Designing a minibinder against UPF0235 protein KDB54_03025

The starting design is a helical minibinder of 83 residues, modelled with its third helix lying against the bacterial UPF0235 protein KDB54_03025. Every structure and binding effect described here is a computer prediction, not a laboratory measurement.

Target sequence: MRVRLQPKASRNELKGWKEDPESGERILQARVTAPPVDGKANKALIALLAKEFKTPKSKIRIVQGETSRDKLVELAG

Starting design: SLLSGLSDRDFRKILRVFEWARRNRRSESEVYRYASRFARNLSEEEKDRFYMGLFVVANLLRRNPRASRREGRRYLMRYVRAQ

Structure prediction before any mutation:
């Protein structure tokens, strides 16, 4: 799943899906309060998605874009 | 949760996309592109649920390309019922 992450937001939340006008793909919009440093924002995104899917954090993996706002995320289970 | 309230009609649309992708061995990006036509008449809230459910079944196909329609239905129901 493609995710657009906004760090340093006012709250942790999933804002729904938006269409990328170039590819036609849907990109999940996510906001986290954590800063975009030392993987803190990534850890907050993983926690937010784990809560959404009611699955352990270990089943949420960022497979591309670890240092980018635009990420590719997978479920391991 | 975004999966709570997925209608039976949209659940079936997701399974149609899953079956098409399975039979045609389509990439994940092609699955989302194909699926967008089934979402055209949905509200934004319905689209959010639809695309979340679509991600679940696309993830199954990436991990197990031979997954049957029955397995796809079971896997999706697991996430819908967890709500």
């Amino acid at each position: 799943m493609r995710v657009r992450l906004q760090p340093k937001a006012s709250r942790n939340e999933l804002k729904g899906w938006k269409e990328d006008p170039e590819s036609g793909e849907r990109i999940l919009q996510a906001r986290v309060t954590a800063p975009p440093v030392d993987g803190k924002a990534n850890k907050a995104l993983i926690a937010l998605l784990a809560k959404e899917f009611k699955t352990p954090k270990s089943k949420i993996r960022i497979v591309q874009g670890e240092t980018s706002r635009d990420k590719l995320v997978e479920l391991a289970g | 949760s975004l999966l709570s309230g997925l209608s039976d009609r949209d659940f079936r649309k997701i399974l149609r996309v899953f079956e098409w992708a399975r039979r045609n061995r389509r990439s994940e990006s092609e699955v989302y592109r194909y699926a967008s036509r089934f979402a055209r008449n949905l509200s934004e809230e319905e689209k959010d649920r639809f695309y979340m459910g679509l991600f679940v079944v696309a993830n199954l196909l990436r991990r197990n390309p031979r997954a049957s329609r029955r397995e796809g239905r079971r896997y999706l129901m697991r996430y819908v019922r967890a709500q």

Along helix 3, binder residues D48, Y51 and M52 gather around target W17, while F55 and V56 lean on target F53. Further on, the binder's N59, R62 and R63 meet the target's final stretch, E74 to G77, with support from helix 4. Binder L2, in the opening loop, touches target E52. Each design below is made from the baseline, the best design so far, and compared with it.

What does R62N/R63I/Y79V do?

Result: The modelled interaction gets weaker. In the baseline, binder R62 forms a salt bridge with target E74, R63 rests against target A76 and G77, and Y79 covers target F53 and L75. Losing that charge and bulk may matter, but the variant cannot be placed reliably, so the cause is uncertain.

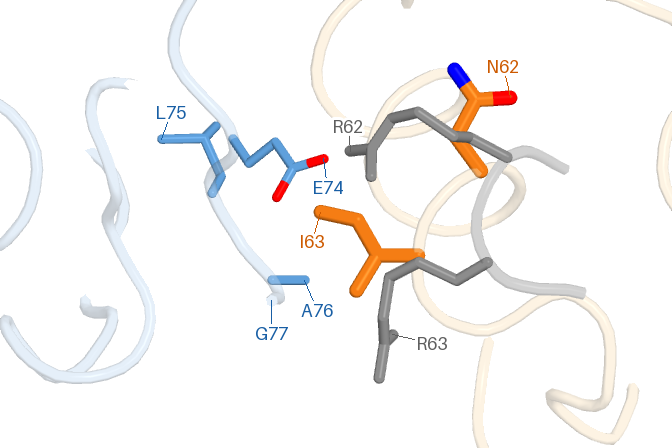
R63I and R62N near target E74, L75, A76 and G77, with old side chains gray, new ones orange and target residues blue. In every panel, a dashed line is a polar contact in that particular model; the text follows the consensus of the predictions, so the two can differ.

How does S29N fare?

Result: Predicted binding is about the same, and the baseline stays. Binder S29, in helix 2, sits against target E25, which the asparagine only grazes. That contact seems to contribute little.

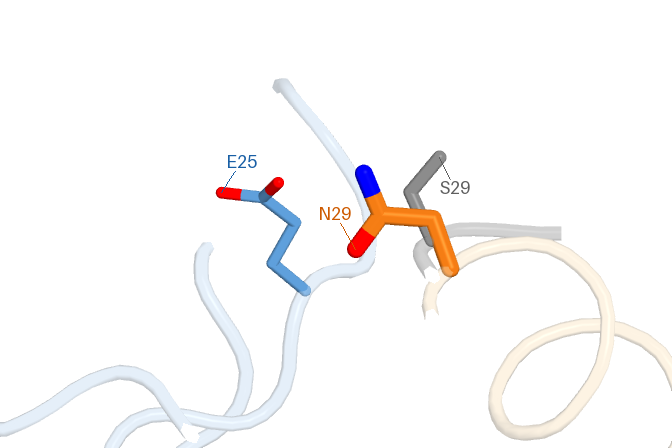
S29N beside target E25.

What about V17A/N24R/E30S?

Result: The modelled interaction is essentially unchanged, so these are not kept. None of these positions in binder helices 1 and 2 makes lasting contact with the target, before or after. Elsewhere, binder F55 picks up target W17 while binder D48 loses target G16.

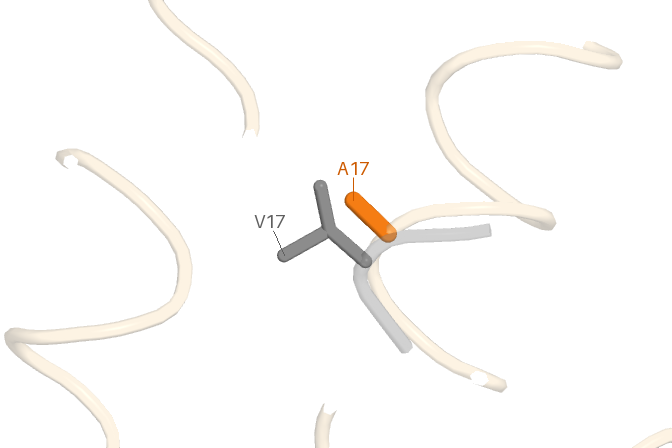
V17A, with no target residue near enough to draw.

What happens with S1N/E44W/R78E?

Result: This is a poorer predicted binder, and it is dropped. Originally, binder S1 brushes target E52, R78 in helix 4 brushes target G77, and E44 in helix 3 has no regular partner. Such faint contacts do not explain the decline, and the variant's position is uncertain.

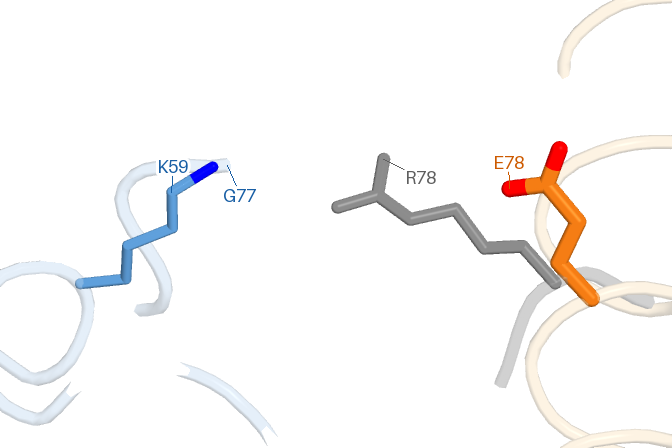
R78E overlaid on the earlier design's pose, with target K59 and G77.

How does S1N/M52L/R63P compare?

Result: Predicted binding weakens, and the baseline holds. Binder M52 normally lies among target W17, L28 and F53, where a branched leucine may fit differently. Proline could also distort helix 3 where R63 meets target A76 and G77. Without a dependable model of this complex, both remain guesses.

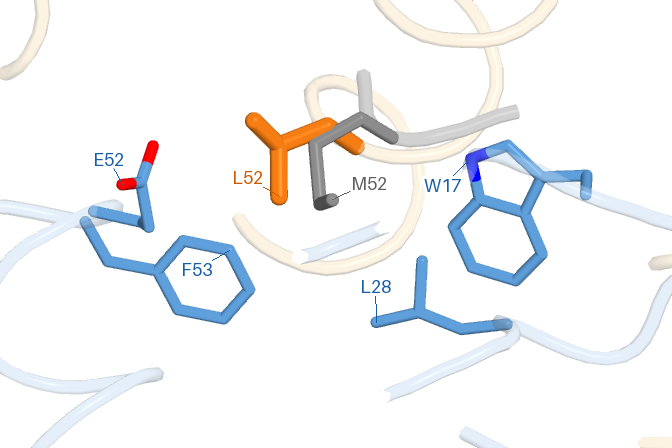
M52L among target W17, L28, E52 and F53.

What comes of E28S/F55R/R62L?

Result: The design is a poorer predicted binder and is set aside. Binder E28 only skims target M1, but F55 nestles against target M1, F53 and L75. Putting a charge on that hydrophobic patch is plausibly costly, as is removing the salt bridge from binder R62 to target E74. No trustworthy arrangement emerges for the variant.

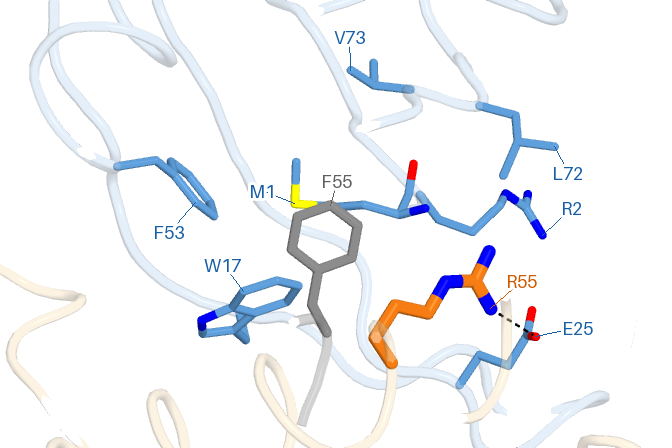
F55R with nearby target residues, including M1, W17, F53 and V73.

And L2V/D48N/M52I?

Result: The modelled interaction gets weaker, leaving the baseline in place. Beforehand, binder L2 contacts target E52, D48 hydrogen-bonds to the backbone of target W17, and M52 lies against that tryptophan. Altered shape or lost charge could disturb this cluster, though the new contacts cannot be read with confidence.

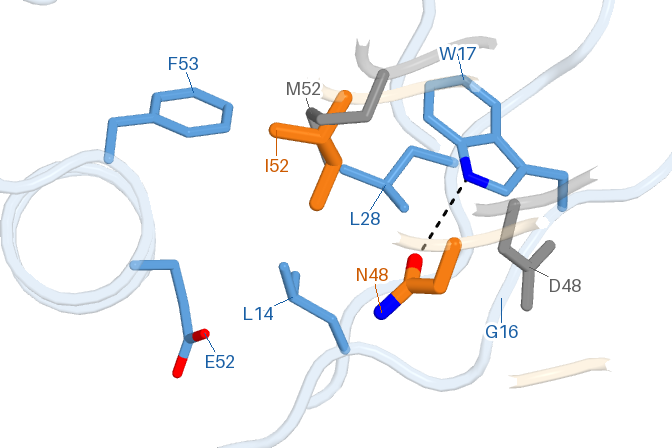
M52I and D48N near target G16, W17, L28 and F53.

What does K47Q do?

Result: The modelled interaction gets stronger, and this becomes the baseline. Binder K47, in helix 3, holds a positive charge close to the positive R26 of the target. Neutral glutamine makes only light contact there, so the gain probably comes from relieving repulsion. Binder Q83 also comes to rest against target K54.

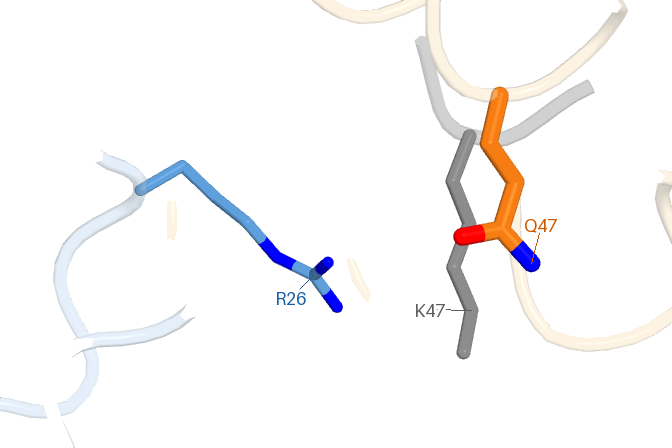
K47Q beside target R26.

How does L2M/V31A/Y79F fare?

Result: It is a better predicted binder, and all three substitutions carry forward. Binder L2 touches target L14 and E52, whereas methionine reaches L14, G16 and L28 and keeps the backbone hydrogen bond to E52. Binder F79 retains the ring contacts with target F53 and L75, and position 31 stays off the interface. Binder S29 and Q47 gain hydrogen bonds to target E25 and R26, while L3 and Q83 lose contacts. Methionine's longer reach may help, but its effect is not isolated.

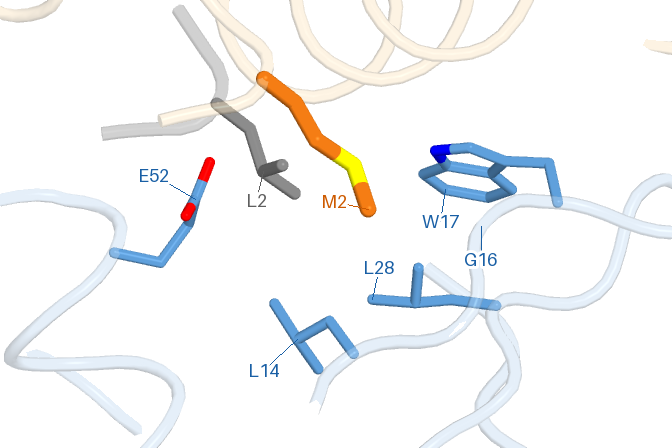
L2M with target L14, G16, W17, L28 and E52.

What happens with Y51L/R62M?

Result: Predicted binding becomes far weaker, so neither is kept. In the baseline, the ring of binder Y51 lies against target W17 and R26, and binder R62 pairs with target E74. The replacements offer neither an aromatic face nor a positive charge. Either loss could be why the model finds no convincing fit.

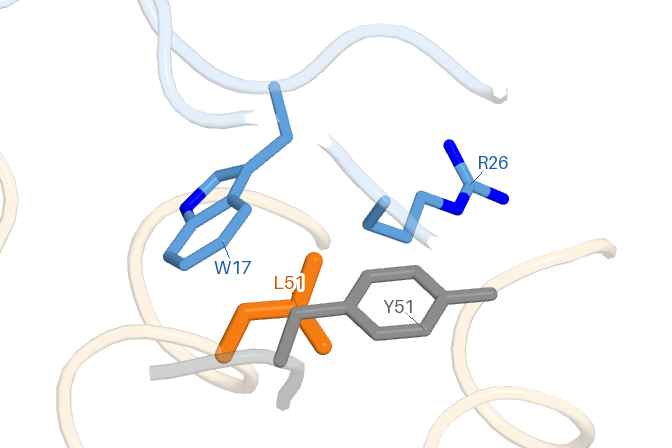
Y51L beside target W17 and R26.

What about E44Q?

Result: The design is a better predicted binder and takes over as the baseline. Binder E44 has no consistent partner, but glutamine hydrogen-bonds to the backbone of target W17. An amide can donate a hydrogen bond where a carboxylate cannot, which may explain the gain. Binder R63 also adds a hydrogen bond to the backbone of target L75.

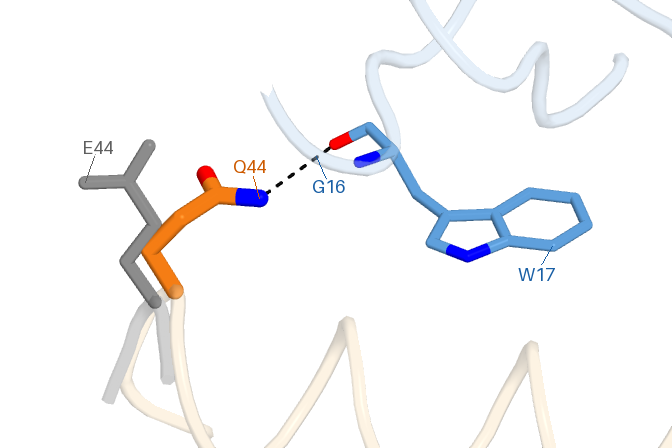
E44Q near target G16 and W17.

How does L3R/Y51F/Q83D compare?

Result: The modelled interaction gets much weaker, and the design is discarded. In the baseline, binder L3 touches target F53, Y51 hydrogen-bonds to target R26, and the backbone of Q83 bonds to target K54. Phenylalanine lacks tyrosine's hydroxyl, and arginine brings charge to a hydrophobic contact. Both are suspects, but the variant's placement is too uncertain to say more.

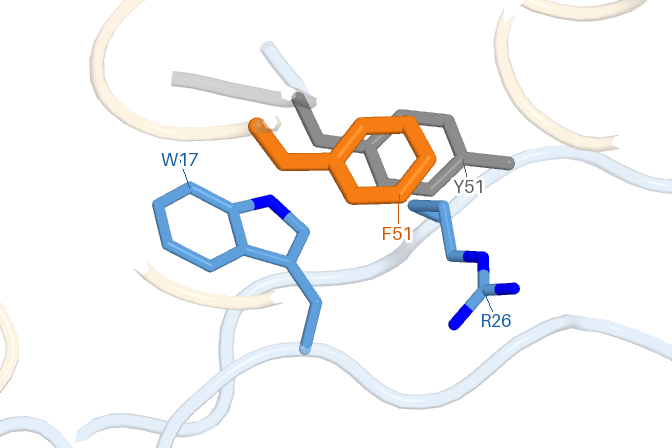
Y51F beside target W17 and R26.

What does N59S do?

Result: Predicted binding holds roughly level, so the baseline keeps N59. The shorter serine still touches target L75 but loses the hydrogen bond to its backbone. Bonds from binder Y51 to target R26 and binder R63 to target L75 also disappear, suggesting that none of these is essential.

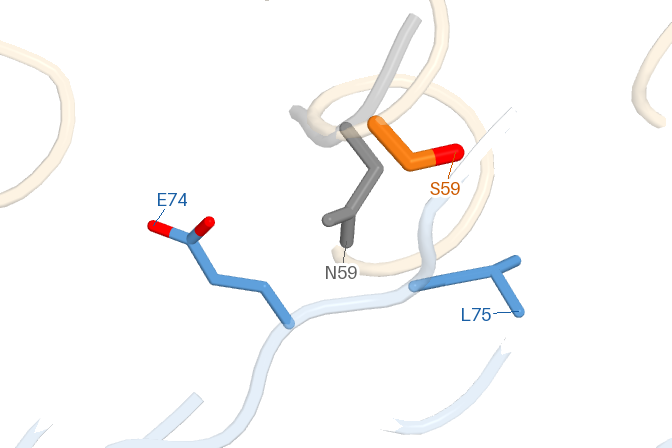
N59S near target E74 and L75.

And N59S/R62K/G72A?

Result: The modelled interaction strengthens, and all three join the baseline. Binder S59 stays against target L75, and K62 preserves the salt bridge with target E74. Position 72 makes no lasting contact, though alanine may steady helix 4 better than glycine. Binder Y32 newly meets target W17. Since N59S alone is neutral, the gain likely involves one or both of its companions.

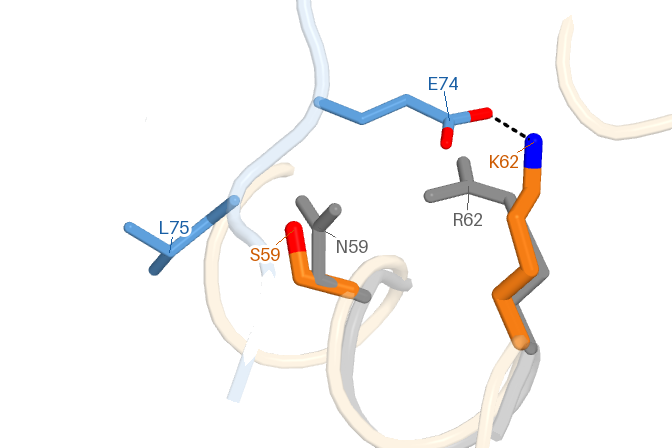
N59S and R62K near target E74 and L75.

What comes of M2E?

Result: This is a far poorer predicted binder, so M2 stays. Glutamate keeps the backbone hydrogen bond to target E52 but gives up methionine's contacts with target L14 and L28, and binder Y32 leaves target W17. A negative charge appears ill suited to these leucines and the acidic E52.

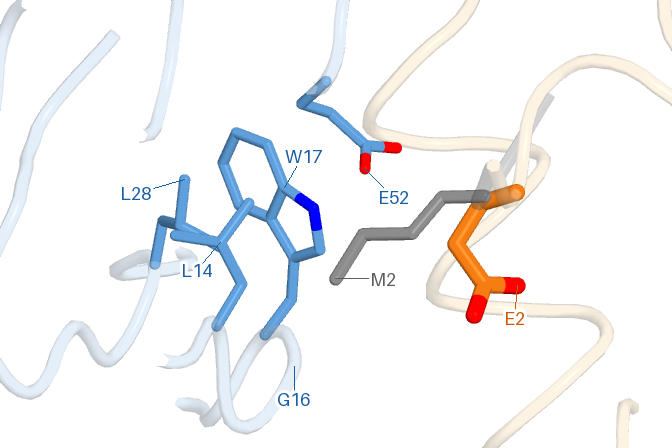
M2E with target L14, G16, W17, L28 and E52.

How does M52G/A58L fare?

Result: The modelled interaction gets stronger, and both substitutions are kept. Glycine gives up most of binder M52's contact with target W17, L28 and F53, and position 58, also in helix 3, has no regular target partner either way. Meanwhile, binder M2 shifts from target L14 and L28 onto E52 and F53, bonding backbone to backbone with E52. Removing bulk may let the opening loop resettle, but the two substitutions cannot be credited separately.

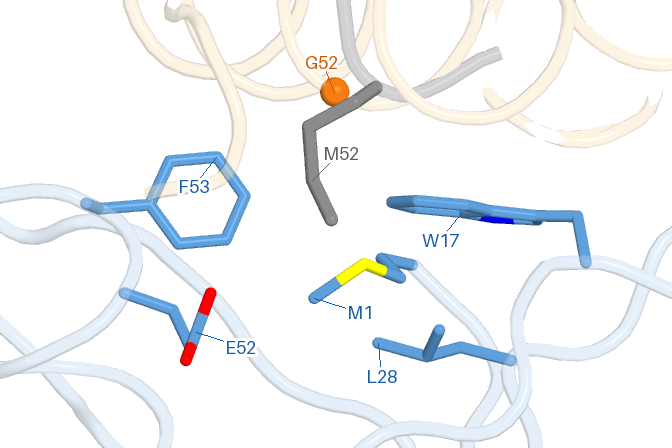
M52G with target M1, W17, L28, E52 and F53.

That design is the best overall, a far better predicted binder than the start, with a confidently modelled interface. It carries L2M/V31A/E44Q/K47Q/M52G/A58L/N59S/R62K/G72A/Y79F.

Final design: SMLSGLSDRDFRKILRVFEWARRNRRSESEAYRYASRFARNLSQEEQDRFYGGLFVVLSLLKRNPRASRREARRYLMRFVRAQ

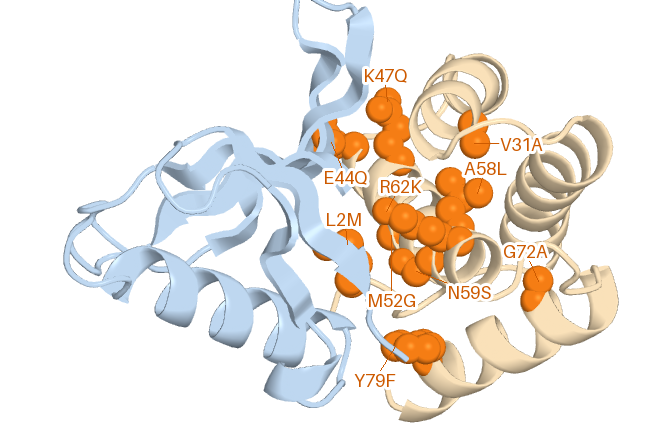
The final complex, with the target pale blue, the binder pale orange and side chains that differ from the start as orange spheres.

For this target, the predictions favor a hydrophobic center with well-matched polar edges. Binder F55, V56 and F79 cover the patch around target F53 and L75, while binder Y51 lies against target W17 and R26. Binder position 2 favors a hydrophobic side chain such as methionine. Position 52 needs no bulk, at least alongside L58.

At one edge, the models prefer neutral glutamines at binder positions 44 and 47, hydrogen-bonding to the backbone of target W17 and to target R26, with binder D48 also holding W17. At the other, they favor a positive residue at binder position 62 facing target E74 and accept serine or asparagine at 59, while binder R63 and Y75 hold the target's tail.

The clearest things to avoid are glutamate at binder position 2 and a positive charge beside target R26. Designs that replace binder Y51 or R63, put arginine at 3 or 55, or remove the charge at 62 are also poorer predicted binders, although each of those substitutions appears only in combination with others.